# Editing a minibinder against an ABC transporter ATPase

The target is an ABC transporter ATPase from the Bacteroidota/Chlorobiota group, possibly a single domain of it.

Target sequence: MSLVPFKALPPESRLFIFPAAGQLRSDAIAKATPMIEAFLGQWKVHQQDPIVGYQIRHERFLLVGVDESTIPPSGCSIDALTRFMKELGSSLGMEWLDGPEVLYRDSAGVQGATRAQFATLATQGEVDAGTIVFNNTIQRLGELETSWEIAASDSWHGRVFRLKEAAAA

Starting binder: NRARRRRRRQAEEMYEAQQGADQQEFMAAFNELQLRLFEEFEAEQAALGFAEDSEEYQEAYMEFIEQMDELWRSLKRRR

A model of the two together, with the target as the first chain:
């Protein structure tokens, strides 16, 4: 088993992002943690033990990193991860989003919206170019600090949603 | 309606090109398609003379947004 601390993974590691449909309660996180560690401890890629790490962020996202320098992920191993995520969701009584929902932050925390809902919020001025969004299309751990949790104007969201400029701070 | 059918055909082409992609790679490819389709949408509205604050633009824009969700769901089910 090659489970390592998430922060120990190199930046070229492959990153998988699993957004939950709603906020994960602390009891759900406590139940999920041993299940995630058991799965990752037995997870095989090309019948070998990959170097992997995980982190739960914002009580909403499961992040899984795989160090591809030794064993790159395979289609079969990614299918196994996907099946595990479905089992985990069922065990927790929750669903993981499979895209393309918009995840963004407001004063109450991380919110989810359909594209249509987010477009309506933008028209109403409830979100704008400075709204923090989550770009879940990134694929490398090194992109996490620069391209994941960012202002909508710096993400694809600013290209598609007609967002007004944020008021000057 | 022609624009809607064109977008579906382009989504079909992207689907065929991504046959070996994992879920996150597929989502990224769909997002890039969406950006290109939105650029085409913008050019179409400009050619029709519809300003962004017009009722015509807003109706077309919401239809575009809704179609992107519909296309994603349709293609995702086939994987």
């Amino acid at each position: 088993m090659s489970l390592v601390p998430f922060k120990a993974l190199p930046p070229e590691s492959r990153l998988f992002i699993f957004p939950a449909a709603g906020q994960l309660r602390s009891d759900a996180i406590a139940k999920a943690t041993p299940m995630i560690e058991a799965f990752l401890g037995q997870w095989k890629v090309h019948q070998q033990d990959p170097i992997v790490g995980y982190q739960i962020r914002h009580e909403r996202f499961l992040l899984v990193g795989v160090d591809e320098s030794t064993i790159p992920p395979s289609g079969c191993s990614i299918d196994a991860l996907t099946r595990f995520m479905k089992e985990l969701g069922s065990s927790l009584g929750m669903e993981w989003l499979d895209g393309p929902e918009v995840l963004y932050r407001d004063s109450a925390g991380v919110q989810g919206a359909t594209r249509a809902q987010f477009a309506t919020l933008a028209t109403q001025g409830e979100v704008d170019a400075g709204t923090i969004v989550f770009n879940n299309t990134i694929q490398r751990l090194g992109e996490l600090e620069t391209s994941w949790e960012i202002a909508a104007s710096d993400s694809w969201h600013g290209r598609v949603f007609r967002l007004k400029e944020a008021a000057a701070a | 309606n022609r624009a809607r059918r064109r977008r579906r055909r382009q989504a079909e082409e992207m689907y065929e090109a991504q046959q070996g992609a994992d879920q996150q790679e597929f989502m990224a490819a769909f997002n890039e398609l969406q950006l290109r389709l939105f650029e085409e949408f913008e050019a179409e509205q400009a050619a029709l003379g519809f300003a962004e604050d017009s009722e015509e633009y807003q109706e077309a824009y919401m239809e575009f947004i809704e179609q992107m969700d519909e296309l994603w769901r349709s293609l995702k089910r086939r994987r």

All structures and binding effects here are computed predictions, not measurements.

## Helix 3 and the start of helix 2

Q: Does Y61M disrupt the binder's association with the target?

A: Yes, predicted association weakens, so the starting design remains the parent, the best design so far. On binder helix 3, Y61 lies against target R162 and hydrogen-bonds to the backbone of V160 and R162. Methionine keeps the packing but has no hydroxyl for those bonds, which probably explains the loss.

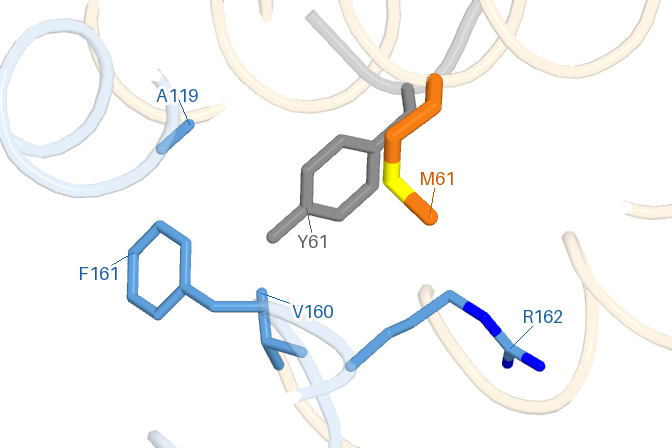
Y61M beside target V160, F161 and R162, with the old side chain gray, the new one orange and target residues blue. Only one of the repeated predictions is pictured each time, with dashes for its possible hydrogen bonds; some don't hold up in repeat predictions, and the text doesn't count them.

Q: Does M68Y make this a better binder?

A: No, it is predicted to be about the same, and the parent stays. Both methionine and tyrosine at this helix 3 position only graze target R115, so the ring finds little to grip.

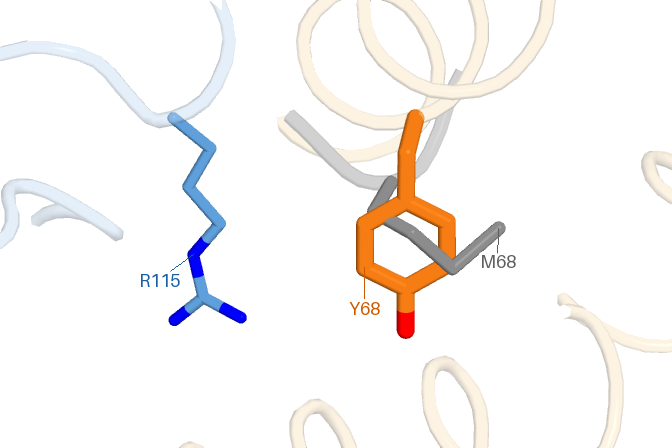
M68Y near target R115.

Q: Does Q24E cost anything in binding?

A: Yes, a great deal of predicted binding is lost, and the edit is dropped. Early in binder helix 2, Q24 hydrogen-bonds to the target backbone at L15, I17 and I138. Glutamate still rests on target F16 and gains a salt bridge to R14, but gives up the backbone bonds. An amide both donates and accepts hydrogen bonds, whereas a carboxylate only accepts, and the new charge pair apparently cannot compensate.

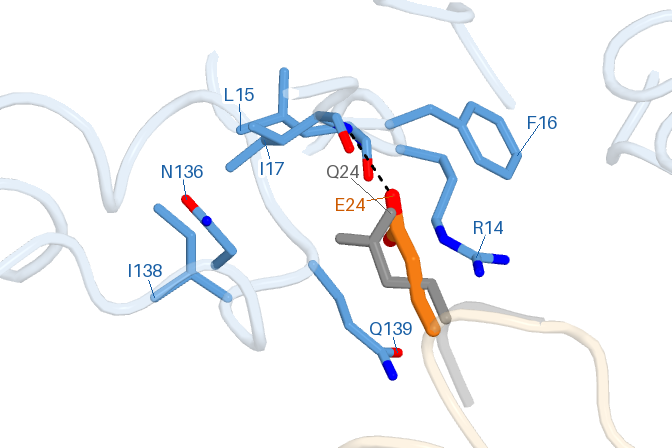
Q24E among target R14, L15, F16, I17 and I138.

## Along helix 2 and across to helix 3

Q: Is the binder improved by M27Q+N31M?

A: It appears not; modelled binding worsens, and the parent stays. Binder M27 nestles against target N136 and T137, while the more polar glutamine only skims G99. Binder position 31 touches target W156 either way, but nearby Q24 loses its bonds to the target backbone at I17 and I138. Either edit could be responsible.

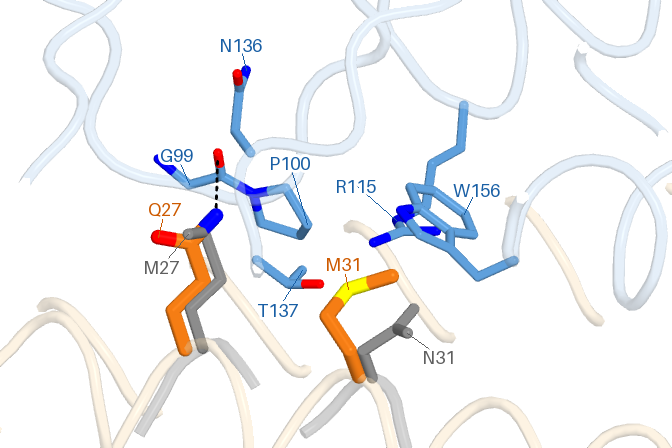
M27Q+N31M with target G99, N136, T137 and W156.

Q: Gain, loss or no change from Q34R?

A: A large predicted loss, so Q34 stays. In the parent, this helix 2 glutamine hydrogen-bonds to target R115 and leans on V160. The mutant cannot be placed reliably on the target, so its contacts are unknown. Repulsion between the new arginine and target R115 is a plausible cause.

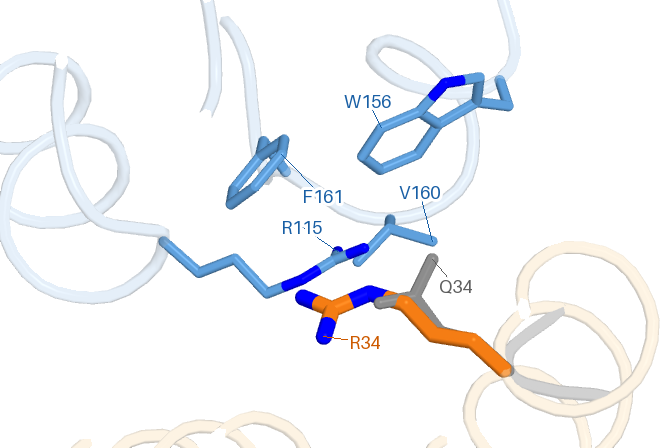
Q34R, overlaid on the parent's pose, with target R115, W156 and V160.

Q: Does Q24D+E66T disrupt association with the target?

A: Yes, severely in the prediction, and neither edit is kept. Like glutamate, aspartate at binder position 24 trades the backbone hydrogen bonds for a salt bridge to target R14. Binder position 66, on helix 3, hardly reaches target A116 before or after. The resemblance to Q24E makes the missing amide the likelier cause, though this mutant does not isolate it.

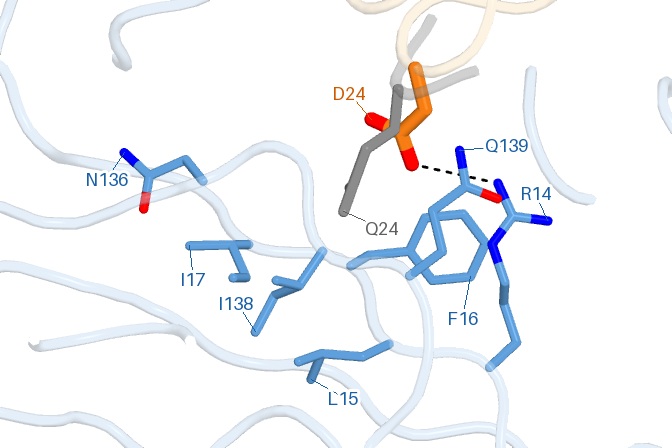
Q24D among target R14, L15, F16, I17 and I138.

Q: Does D22A+D69E make this a better binder?

A: No, computed binding is much the same, and the parent stays. Alanine at binder loop position 22 gives up a salt bridge to target R14 and contact with I78. On helix 3, E69 replaces D69's salt bridge to target R115 with a bond to that residue's backbone, and also reaches T114. The edits may each matter little, or they may cancel.

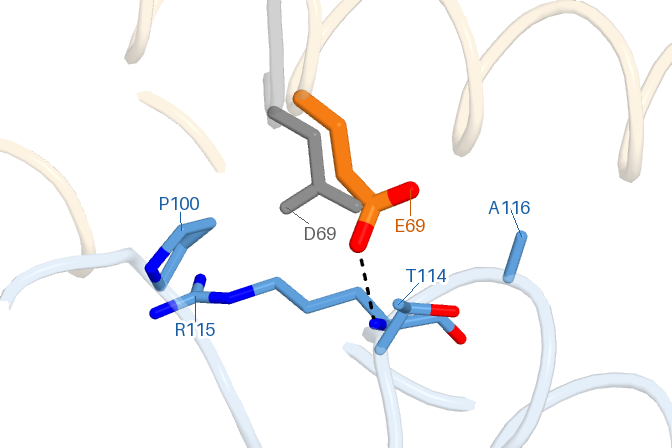
D69E beside target T114, R115 and A116.

Q: Does N31L+Y61F cost anything in binding?

A: Yes, predicted binding falls, and the pair is dropped. Leucine at binder position 31 keeps contact with target W156 and adds P100. Phenylalanine at binder position 61 still lies against target R162 but makes no backbone hydrogen bonds. This echoes Y61M and suggests that a ring cannot stand in for the hydroxyl, although N31L may contribute.

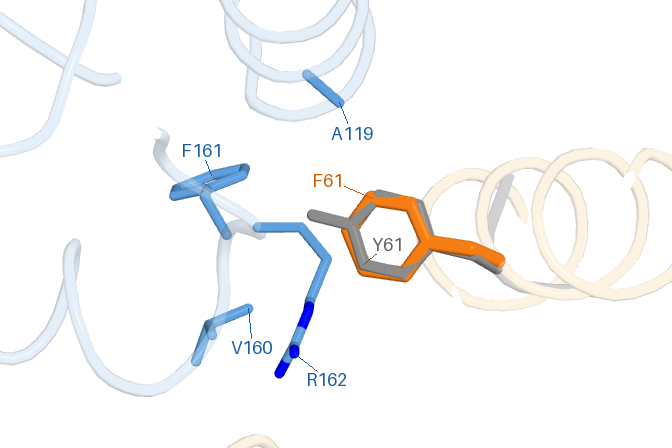
Y61F beside target V160, F161 and R162.

## Around target R159, R162 and R115

Q: Is the binder improved by E39D+E52P?

A: It appears so: predicted binding improves, and this mutant becomes the parent. The shorter D39 on helix 2 keeps the salt bridge to target R159. In the binder's loop, P52 replaces a salt bridge to target R162 with packing against it. Binder Y57 also settles against that arginine, while binder Y61 loses its bond to the R162 backbone but keeps the one to V160. Proline may stiffen the loop helpfully, but neither edit can be credited alone.

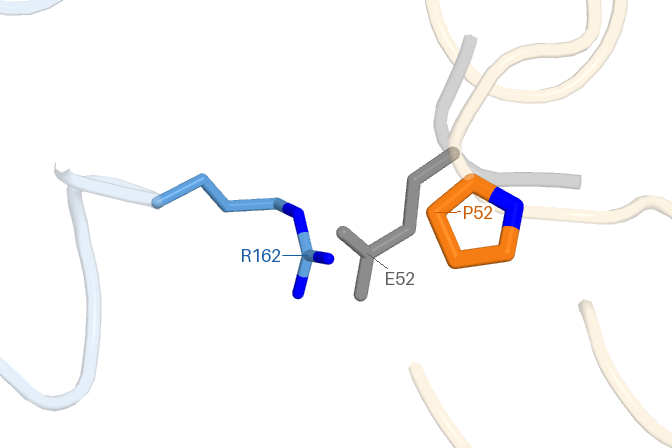
E52P beside target R162.

Q: Gain, loss or no change from F30M+Q34R?

A: A large computed loss, so the parent stays. On helix 2, F30 only brushes target R115, and methionine makes no lasting contact. Binder R34 loses glutamine's hydrogen bond and puts a positive charge beside target R115, whose salt bridge to binder D69 also disappears. Since Q34R alone fares very poorly too, repulsion is the likely explanation.

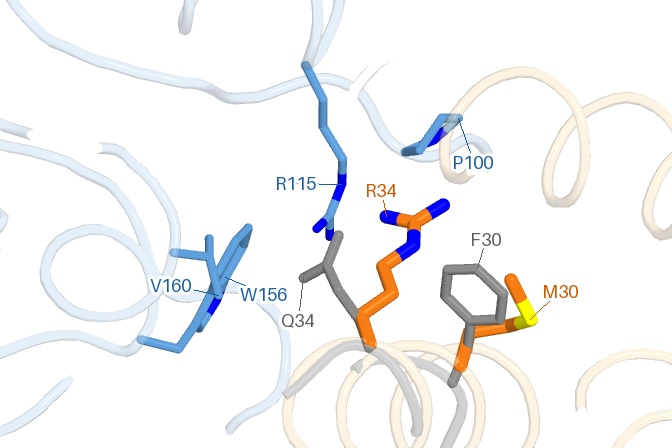
F30M+Q34R with target P100, R115, W156 and V160.

Q: Does Y57F+Y61D disrupt association with the target?

A: Yes, association is expected to weaken, and both helix 3 tyrosines stay. They lie against target R162 in the parent, whereas their replacements scarcely reach it. Aspartate also loses Y61's bond to the target's V160 backbone, probably because it is too short. Each edit's share of the loss is unknown.

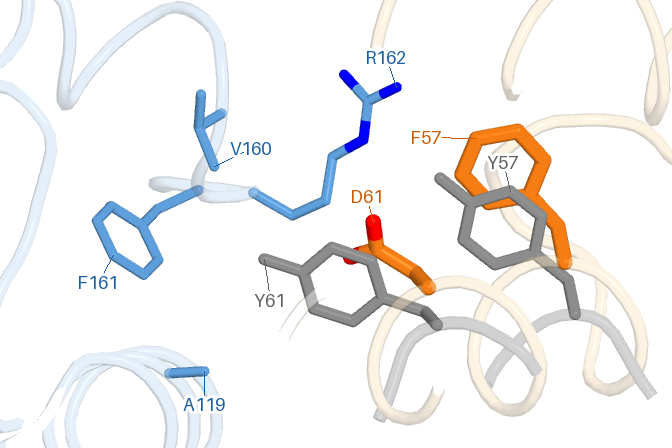
Y57F+Y61D near target V160, F161 and R162.

## Target D98 to P100 and the R115 helix

Q: Does W72Q make this a better binder?

A: Yes, it does in the prediction, and W72Q joins E39D+E52P in the parent. On helix 3, W72 covers target D98, G99 and P100 and bonds to the D98 backbone. Glutamine retains the P100 contact and hydrogen-bonds to target R115. A smaller, polar partner for that arginine may suit the site better than a broad ring, though contacts also shift as far away as binder Q24.

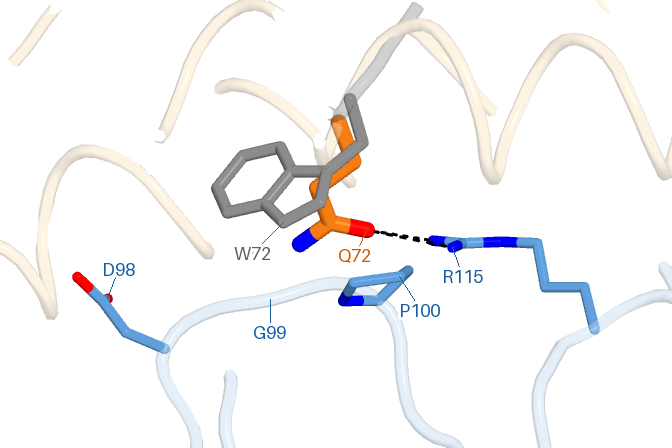
W72Q with target D98, G99, P100 and R115.

Q: Does I65G cost anything in binding?

A: Yes, modelled binding drops sharply, so I65 stays. This helix 3 isoleucine fits against target R115, A116 and F161, while glycine is left with only a faint touch on R115. Removing the side chain probably leaves a gap in the packing, and glycine may loosen the helix too.

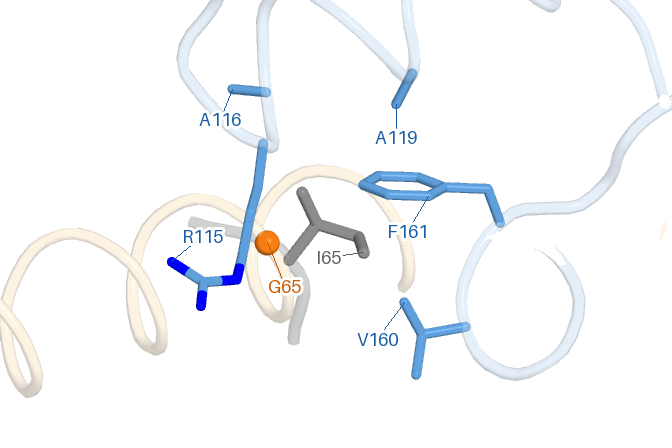
I65G facing target R115, A116 and F161.

Q: Is the binder improved by K76R?

A: It appears not; predicted binding hardly changes, and the parent stays. Lysine and arginine both rest against target D98 from late in helix 3. Both are long and positive, so the swap seems to offer nothing new.

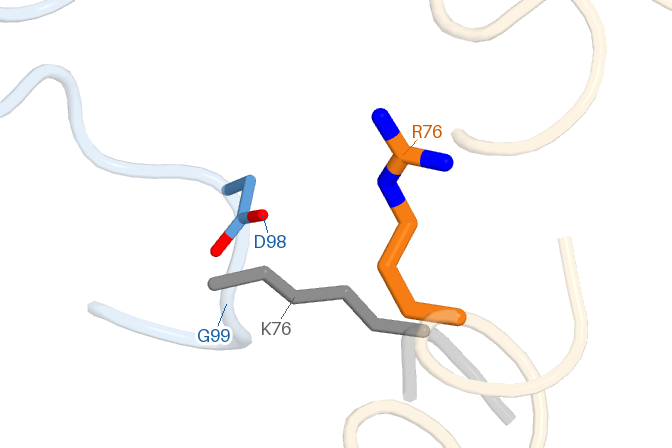
K76R near target D98 and G99.

Q: Gain, loss or no change from E25L+I65Y?

A: A predicted loss, and neither edit is kept. Leucine at binder position 25, on helix 2, exchanges a salt bridge to target R14 for contact with Q139. Tyrosine at binder position 65 keeps isoleucine's contacts and adds target A119 and a bond to the V160 backbone. The lost charge pair or the bulkier ring could outweigh those additions, but the contacts do not settle which.

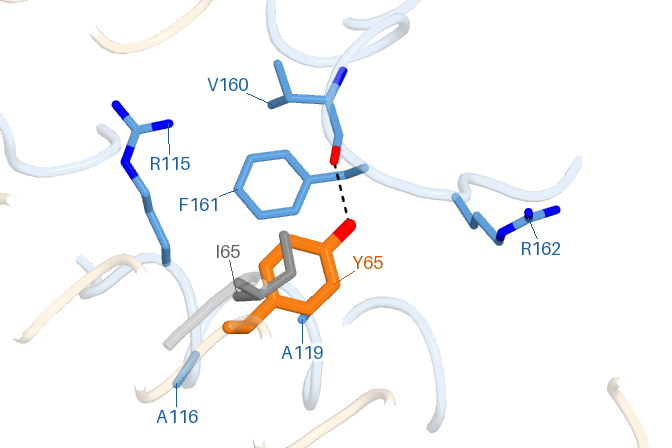
I65Y with target R115, A116, A119, V160 and F161.

## The whole interface

The best design overall carries E39D+E52P+W72Q. It is predicted to bind better than the starting design, and its interface is modelled with confidence.

Final binder: NRARRRRRRQAEEMYEAQQGADQQEFMAAFNELQLRLFDEFEAEQAALGFAPDSEEYQEAYMEFIEQMDELQRSLKRRR

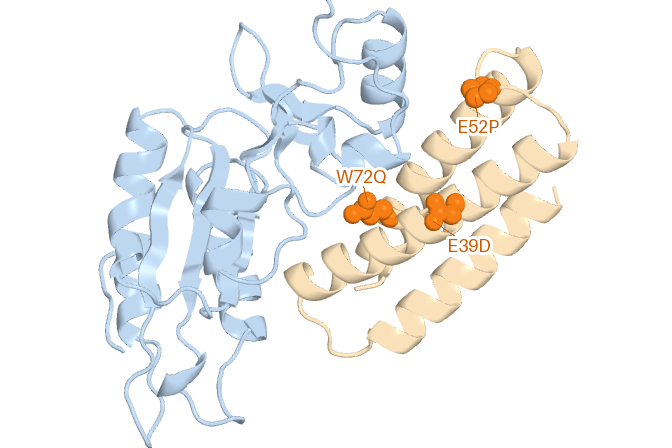
The final complex, with the target pale blue, the binder pale orange and the side chains from E39D+E52P+W72Q as orange spheres.

The predictions favor neutral amides on binder helix 2: Q24 to bond with the target backbone around I17 and I138, and Q34 to partner target R115. On helix 3, they favor hydrophobic I65 against target R115, A116 and F161, a tyrosine at 61 to reach the target's V160 backbone, and glutamine over tryptophan at 72. Binder D39 and P52, facing target R159 and R162, are favored as a pair. An acid at binder position 25 may be worth keeping for target R14, while positions 68 and 76 tolerate the swaps tried.

The predictions argue against an acid at binder position 24, arginine at 34, glycine at 65 and giving up the tyrosine at 61. Even a new salt bridge appears to be a poor trade here when it displaces hydrogen bonds to the target's backbone.